Nanobody substitutions against phosphoglucomutase

The target is phosphoglucomutase from Eubacteriales, possibly a single domain of it: MFVEKLNKKPSGVYIIEEEKDIVNGIWEGFLDHDNVNHQSISIYTEPKFTGEKVDNYFISTPSETPWKTHLKVFSKSEKIYIVYETTGDQVEAEDINSINQRFDDYRENGVIDGGYFIRDGDM

The starting nanobody, numbered sequentially along the chain like the target, is: QVQLQESGGGLVQAGGSLRLSCAASGRTSSIDEMGWFRQAPGKEREFVAAIDLGGGSTNYADSVKGRFTISRDNAKNTVYLQMNSLKPEDTAVYYCAAIVKLGRHTLYEYWGQGTQVTVSS

The predicted pose of the binder on its target:
Amino acid sequence: MFVEKLNKKPSGVYIIEEEKDIVNGIWEGFLDHDNVNHQSISIYTEPKFTGEKVDNYFISTPSETPWKTHLKVFSKSEKIYIVYETTGDQVEAEDINSINQRFDDYRENGVIDGGYFIRDGDM
Amino acid sequence: QVQLQESGGGLVQAGGSLRLSCAASGRTSSIDEMGWFRQAPGKEREFVAAIDLGGGSTNYADSVKGRFTISRDNAKNTVYLQMNSLKPEDTAVYYCAAIVKLGRHTLYEYWGQGTQVTVSS
């Protein structure tokens, strides 16, 4: 699933809440945005900072991609809501290559001049 | 590109009432919900109440249910928080927030400057 990148803020932070499904008592994965303030992470069983606070989780960061945040969260709830601060996302080479591929697809399949762009197909 | 202006805070005795207002200006068409959060010194920010600008459904923190009412005036791009039966525990800076939903993500994108509510015993 494609997640829209957040532009870096010159000052201040974004406050993000991600809804995740617990499967067999666990959710494990990367947060969808980069440059997360690990001290700002709070996890709840209901949206909008409500329900019970979930304290049983582990944070890690891959050495080769230090801007990414990985969590392993344990909860009896069916859903959790992970709230955190970020200054915005890292632009990576893959992001640029993805744009080039979409442009190539439009060139082959869509009208570029004299009309509306046909949106790239399913991502 | 959205500005939020809060008003209505002040000092009130326990058992009293206040009404907070939050006027939104700018490009407000992207906002899905508006709500109120509060923060007392040395404590984490906590949710108070929110209203869905589309369907008008409301939700409240358990600590304020039955005492606080959130409402909206679409013509003025304004939401209100009517606070009744106030307790000293309600003392905090109250912040208005404009909330944008992006699929399974919620972005708390715009915040007001805050208005102080002080409830004396």

All structures and effects on binding described here are computed estimates, not measurements.

Mutant 1. R104->S + Y108->L ranks far worse than the starting design. Both positions lie in the binder's CDR3, which runs along a target strand. R104 pairs its backbone with target E19 and forms salt bridges with E19 and D21. Y108 pairs its backbone with target I15, rests against I15, E17 and F49, and hydrogen bonds to E17. The mutant has no reliable pose, and this pair alone cannot show which substitution is responsible. The starting design remains the incumbent.

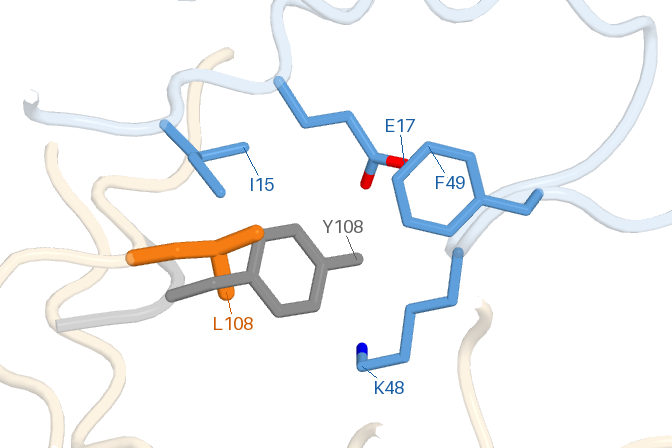
Y108->L near target I15, E17, K48 and F49, with the old side chain in gray, the new one in orange and target residues in blue. Each close-up shows one of several predicted models, with close polar atoms joined by dashes; the description keeps to bonds found in a majority of the models.

Mutant 2. L107->W is predicted to be damaging and is dropped. The CDR3 leucine lies against target Y14 and I16, a hydrophobic patch on the same strand. Tryptophan keeps only I16, the pose moves, and binder Y108 loses touch with target F49. The indole may be too bulky to sit here without displacing its neighbor.

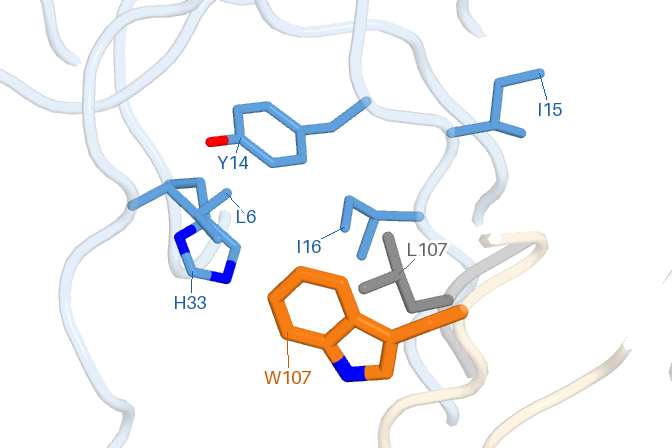
L107->W with target L6, Y14, I15, I16 and H33.

Mutant 3. R104->S is predicted to be neutral, and the incumbent stays. Serine only grazes target E17 and E19, giving up the arginine's salt bridges and its backbone bond to E19. Those interactions apparently contribute little on balance, perhaps because the arginine also sits near the like charge of target K79. This points to Y108->L as the likely source of the damage in mutant 1.

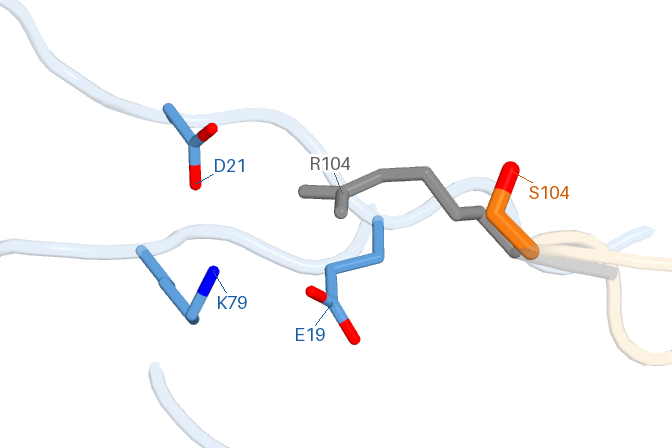
R104->S with target E19, D21 and K79.

Mutant 4. Y108->P is expected to hurt badly and is discarded. No dependable pose is found. Proline lacks the amide hydrogen used in strand pairing, and it cannot reproduce the tyrosine's reach across target I15, E17 and F49. Either loss could account for the result.

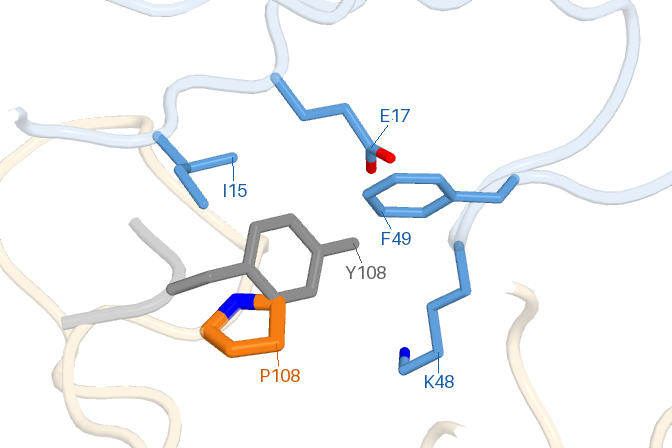
Y108->P, laid onto the incumbent's pose, with target I15, E17, K48 and F49.

Mutant 5. Y108->N also ranks far worse, leaving the incumbent in place. Again the binder has no settled position on the target. Asparagine has an ordinary backbone and can form hydrogen bonds, so those properties seem insufficient. The likely requirement is the tyrosine side chain itself, with a broad ring for packing and a hydroxyl far enough out to meet target E17.

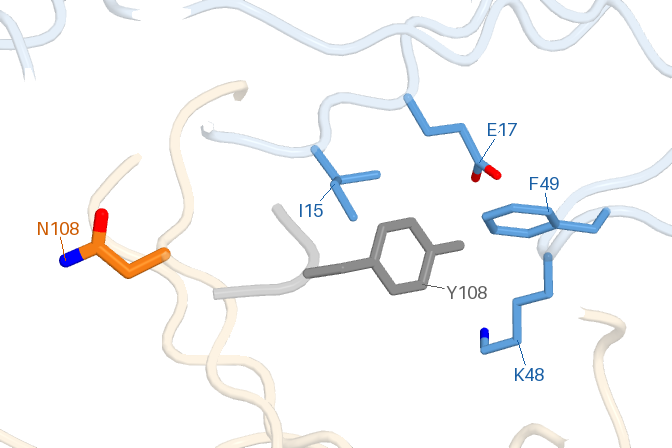
Y108->N, laid onto the incumbent's pose, with target I15, E17, K48 and F49.

Mutant 6. R104->P is predicted to be advantageous and becomes the incumbent. Proline makes no lasting contact with the target, so the arginine's bonds to E19 and D21 go, along with its proximity to K79. Elsewhere in CDR3, L102 now meets target L6, K101 is no longer close to the like charge of target K48, and T106 stops packing against target E17. Since serine here was neutral, removing the arginine is probably not the whole explanation. Proline may hold the loop in a more suitable shape.

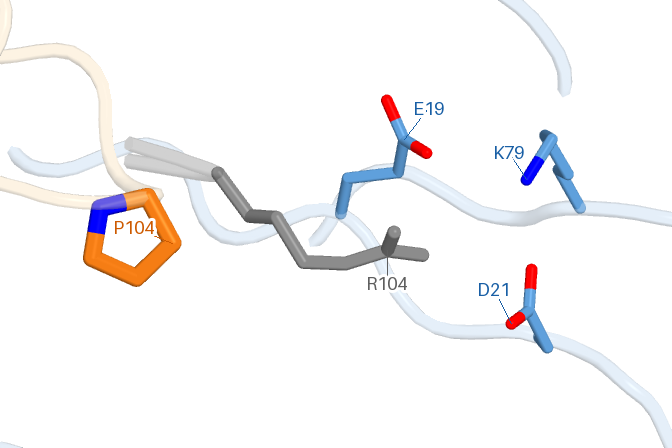
R104->P with target E19, D21 and K79.

Mutant 7. T106->S + Y108->L is predicted to be strongly deleterious and is not kept. In the incumbent, T106 pairs its backbone with target E17, while Y108 bonds to target I15 and E17 and packs against both, as well as K48 and F49. The mutant yields no trustworthy pose. Loss of the tyrosine is the leading suspect given mutants 4 and 5, although the serine may contribute.

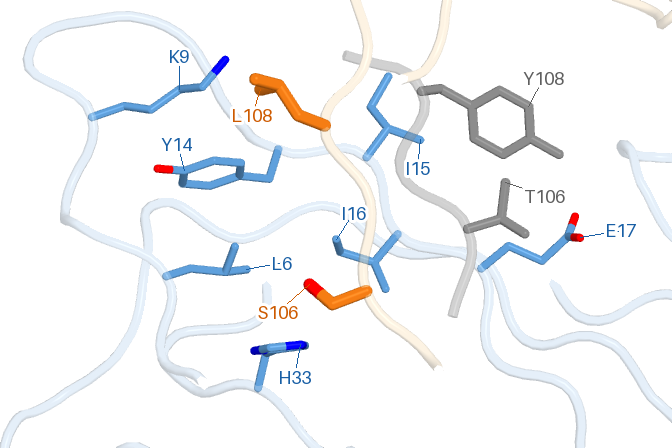
T106->S + Y108->L, laid onto the incumbent's pose, with target Y14, I15, I16 and E17 among the residues drawn.

Mutant 8. T106->S alone ranks worse, so threonine stays. Serine preserves the backbone hydrogen bond with target E17, and the contacts do not explain the decline. One possibility is that the branched threonine better supports the extended backbone needed at this point in the pairing. The loss is smaller than in mutant 7, which suggests that Y108->L adds damage of its own.

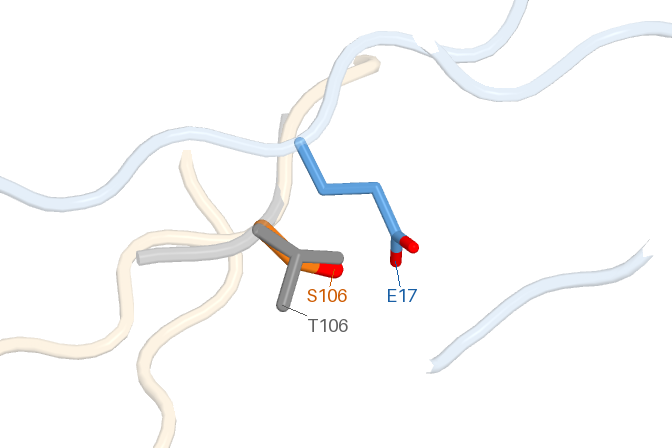
T106->S with target E17.

Mutant 9. L107->W, now on the P104 background, is expected to hurt severely and is rejected. The leucine's packing against target Y14 and I16 is lost, and no convincing pose takes its place. As in mutant 2, tryptophan seems a poor fit for this patch.

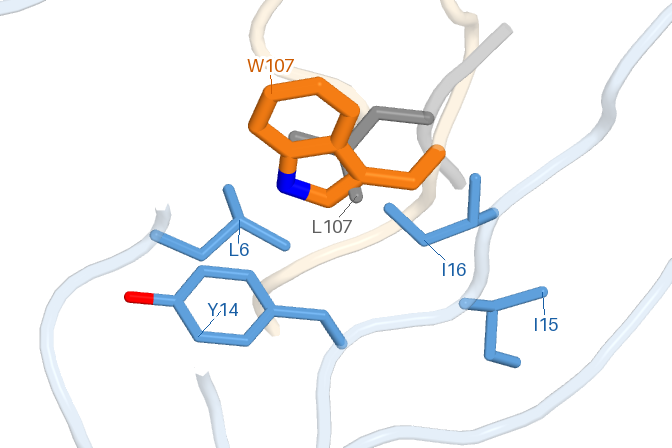
L107->W with target L6, Y14, I15 and I16.

Mutant 10. L107->W + E109->Y ranks better and is the new incumbent. The pose changes, with CDR3 sliding along the target strand by one residue. Binder E109 hardly reached target K9, but Y109 takes over the former role of Y108: it pairs its backbone with target I15, packs against I15, E17 and F49, and hydrogen bonds to E17. W107 leaves the Y14 and I16 patch to Y108, pairs its backbone with target E17, and lies across E17 and E19. Binder H105 trades target E18 and D32 for hydrogen bonds with E19, including one between backbones, and framework F37 gains contact with target K48.

The only difference from mutant 9 is Y109, so the new tyrosine appears to enable a register in which tryptophan fits. E109->Y is not tested alone, and the gain over the previous incumbent belongs to the pair.

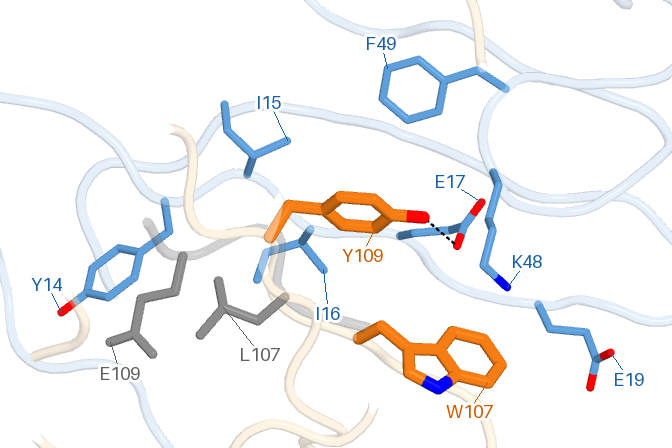
L107->W + E109->Y with target Y14, I15, I16, E17, E19, K48 and F49.

Mutant 11. L102->H + Y108->F is predicted to be tolerated, with no clear gain, and is not adopted. At binder position 102, packing against target L6 gives way to a hydrogen bond with target H33. Y108, which now hydrogen bonds to target K9 and rests on Y14 and I16, becomes a phenylalanine touching L6 and I16. Binder T106 also loses contact with target E18. The hydroxyl at 108 seems dispensable in this register, though the two substitutions could be offsetting each other.

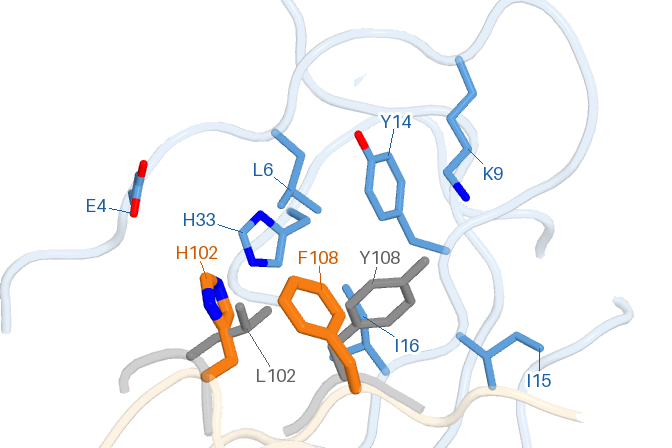
L102->H + Y108->F with target E4, L6, K9, Y14, I15, I16 and H33.

Mutant 12. E33->D is predicted to be deleterious, and the incumbent stands. This CDR1 glutamate forms a salt bridge with K48 in a target loop. Aspartate keeps the bridge and also packs against the lysine, so no lost contact explains the result. The shorter side chain may reach K48 only with less favorable geometry.

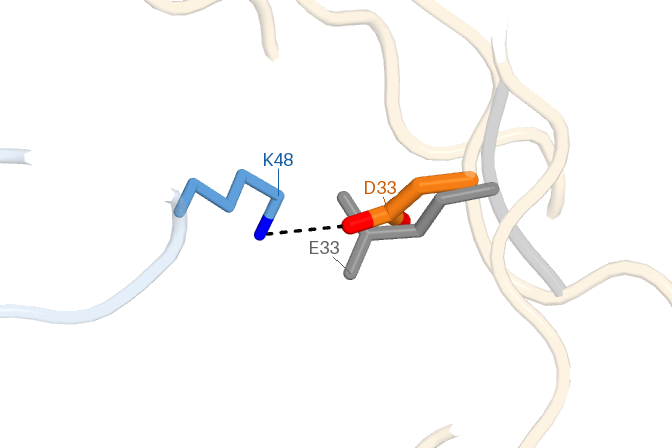
Binder E33->D with target K48.

Mutant 13. With E33->Q the ranking is essentially unchanged, so glutamate is retained. Glutamine replaces the salt bridge to target K48 with a hydrogen bond. Taken with the aspartate result, this suggests that the length of the polar side chain at binder position 33 matters more than its charge.

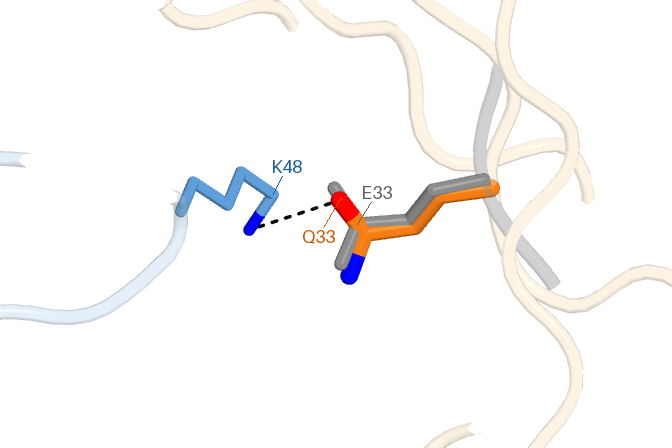
Binder E33->Q with target K48.

Mutant 14. T106->S + Y108->L is predicted to be beneficial and becomes the incumbent. T106 packed against target E18 and hydrogen bonded to D32, whereas serine only brushes these residues, along with V3 and E17. L108 gives up the tyrosine's hydrogen bond to target K9 but keeps its packing against Y14 and I16. This is the same pair that ranked far worse as mutant 7, and the changed register probably explains the reversal. Y109 now supplies the tyrosine beside target I15, and leucine at 108 fills the patch that L107 originally occupied. Neither substitution is tested alone on this background, so the credit cannot be divided.

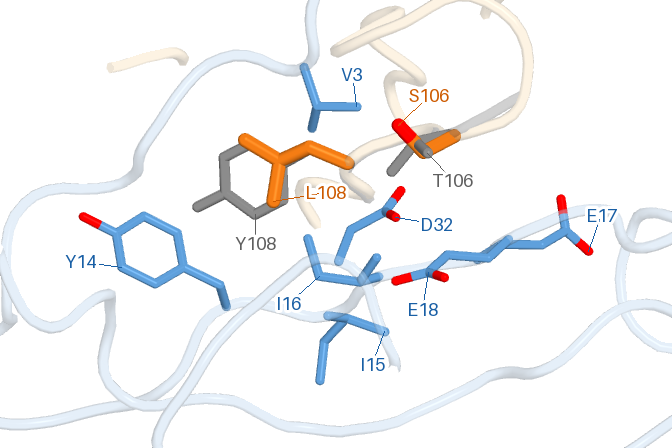
T106->S + Y108->L with target V3, Y14, I15, I16, E17, E18 and D32.

Mutant 15. A50->G + Y109->N is expected to hurt greatly and is set aside. In CDR2, glycine loses the alanine's contact with target K48, and framework F47 also comes away from that lysine. N109 keeps the backbone pairing and packing with target I15 and adds a hydrogen bond to its backbone, but it no longer reaches E17 or F49. The result echoes Y108->N in the earlier register, although the glycine may share the blame.

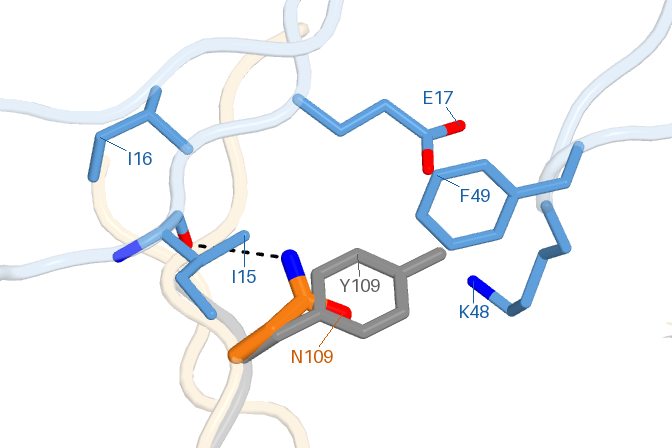
Y109->N with target I15, I16, E17, K48 and F49.

Mutant 16. L108->I ranks about level with the incumbent, which is kept. Isoleucine covers target Y14 and I16 as leucine does. Nearby, binder I99 gains contact with target K48 and S106 with target E18, while binder H105 stops packing against target E19. The patch appears to accept either medium-sized aliphatic side chain.

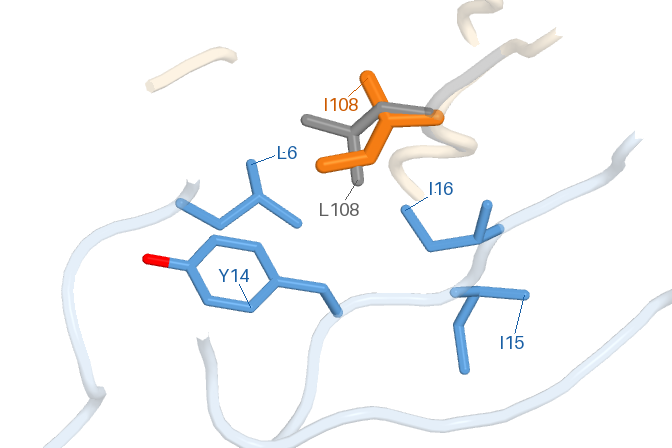
L108->I with target L6, Y14, I15 and I16.

Mutant 17. P104->M + Y109->V is predicted to be very damaging and is not carried forward. Methionine touches target M1, as the proline now does. Valine retains the backbone bond and packing with target I15 but loses E17 and F49. Binder A50 also loses target K48, while S106 picks up target E18. A hydrophobic residue suited to strands thus seems insufficient at 109, though removing the proline may also cost something.

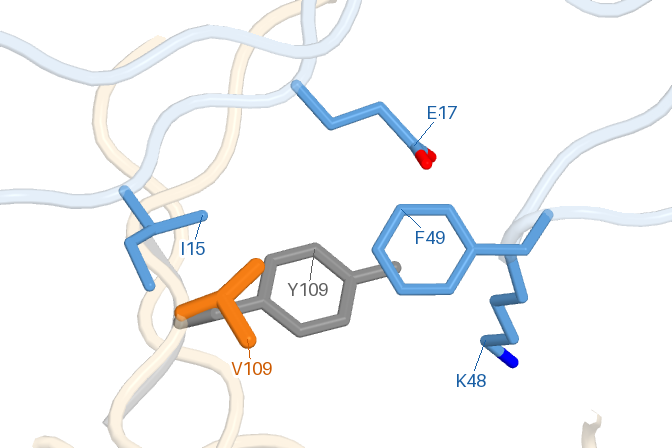
Y109->V with target I15, E17, K48 and F49.

Mutant 18. A50->W + W107->N ranks worse and is dropped. Tryptophan at 50 contacts target K48, as alanine did, without gaining another partner. N107 keeps the backbone bond with target E17 but loses the indole's packing across E17 and E19, and binder H105 loses a hydrogen bond to E19. The missing ring is a plausible cause, but crowding at position 50 cannot be excluded.

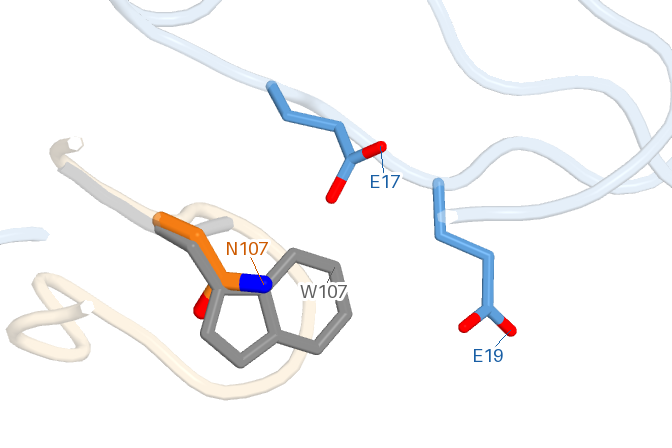
W107->N with target E17 and E19.

The best design overall is mutant 14, carrying R104->P + T106->S + L107->W + Y108->L + E109->Y. It ranks far better than the start, and its interface is predicted with confidence.

Its sequence is: QVQLQESGGGLVQAGGSLRLSCAASGRTSSIDEMGWFRQAPGKEREFVAAIDLGGGSTNYADSVKGRFTISRDNAKNTVYLQMNSLKPEDTAVYYCAAIVKLGPHSWLYYWGQGTQVTVSS

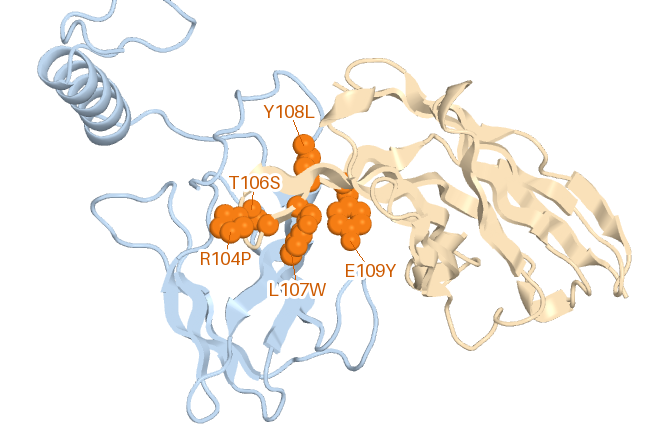
The final complex, with the target in pale blue, the binder in pale orange and side chains that differ from the start as orange spheres.

For this target, the predictions favor a CDR3 that pairs with the strand running from Y14 to E19. In the final register, binder H105, W107 and Y109 make backbone hydrogen bonds with target E19, E17 and I15, respectively. The clearest preference is for a tyrosine that packs against target I15, E17 and F49 and hydrogen bonds to E17, whether it comes from binder position 108 or 109. Next to it, leucine or isoleucine suits the target's Y14 and I16 patch, and tryptophan at binder 107 appears to suit the flat stretch over target E17 and E19. Proline is favored at binder 104, where an arginine's salt bridges offer no evident advantage, and binder L102 adds contact with target E4 and L6.

Outside CDR3, binder F37, F47 and A50 surround target K48, which is best met by glutamate or glutamine at binder 33. Framework F37 and W111 rest against target F49, and binder E44 forms a salt bridge with target K53. The predictions argue against replacing the central tyrosine with proline or a smaller aliphatic or polar residue, placing tryptophan on the Y14 and I16 patch, and shortening binder 33 to aspartate. They also favor judging each CDR3 substitution by the target residues it faces, since a one-residue slide can reverse its expected effect.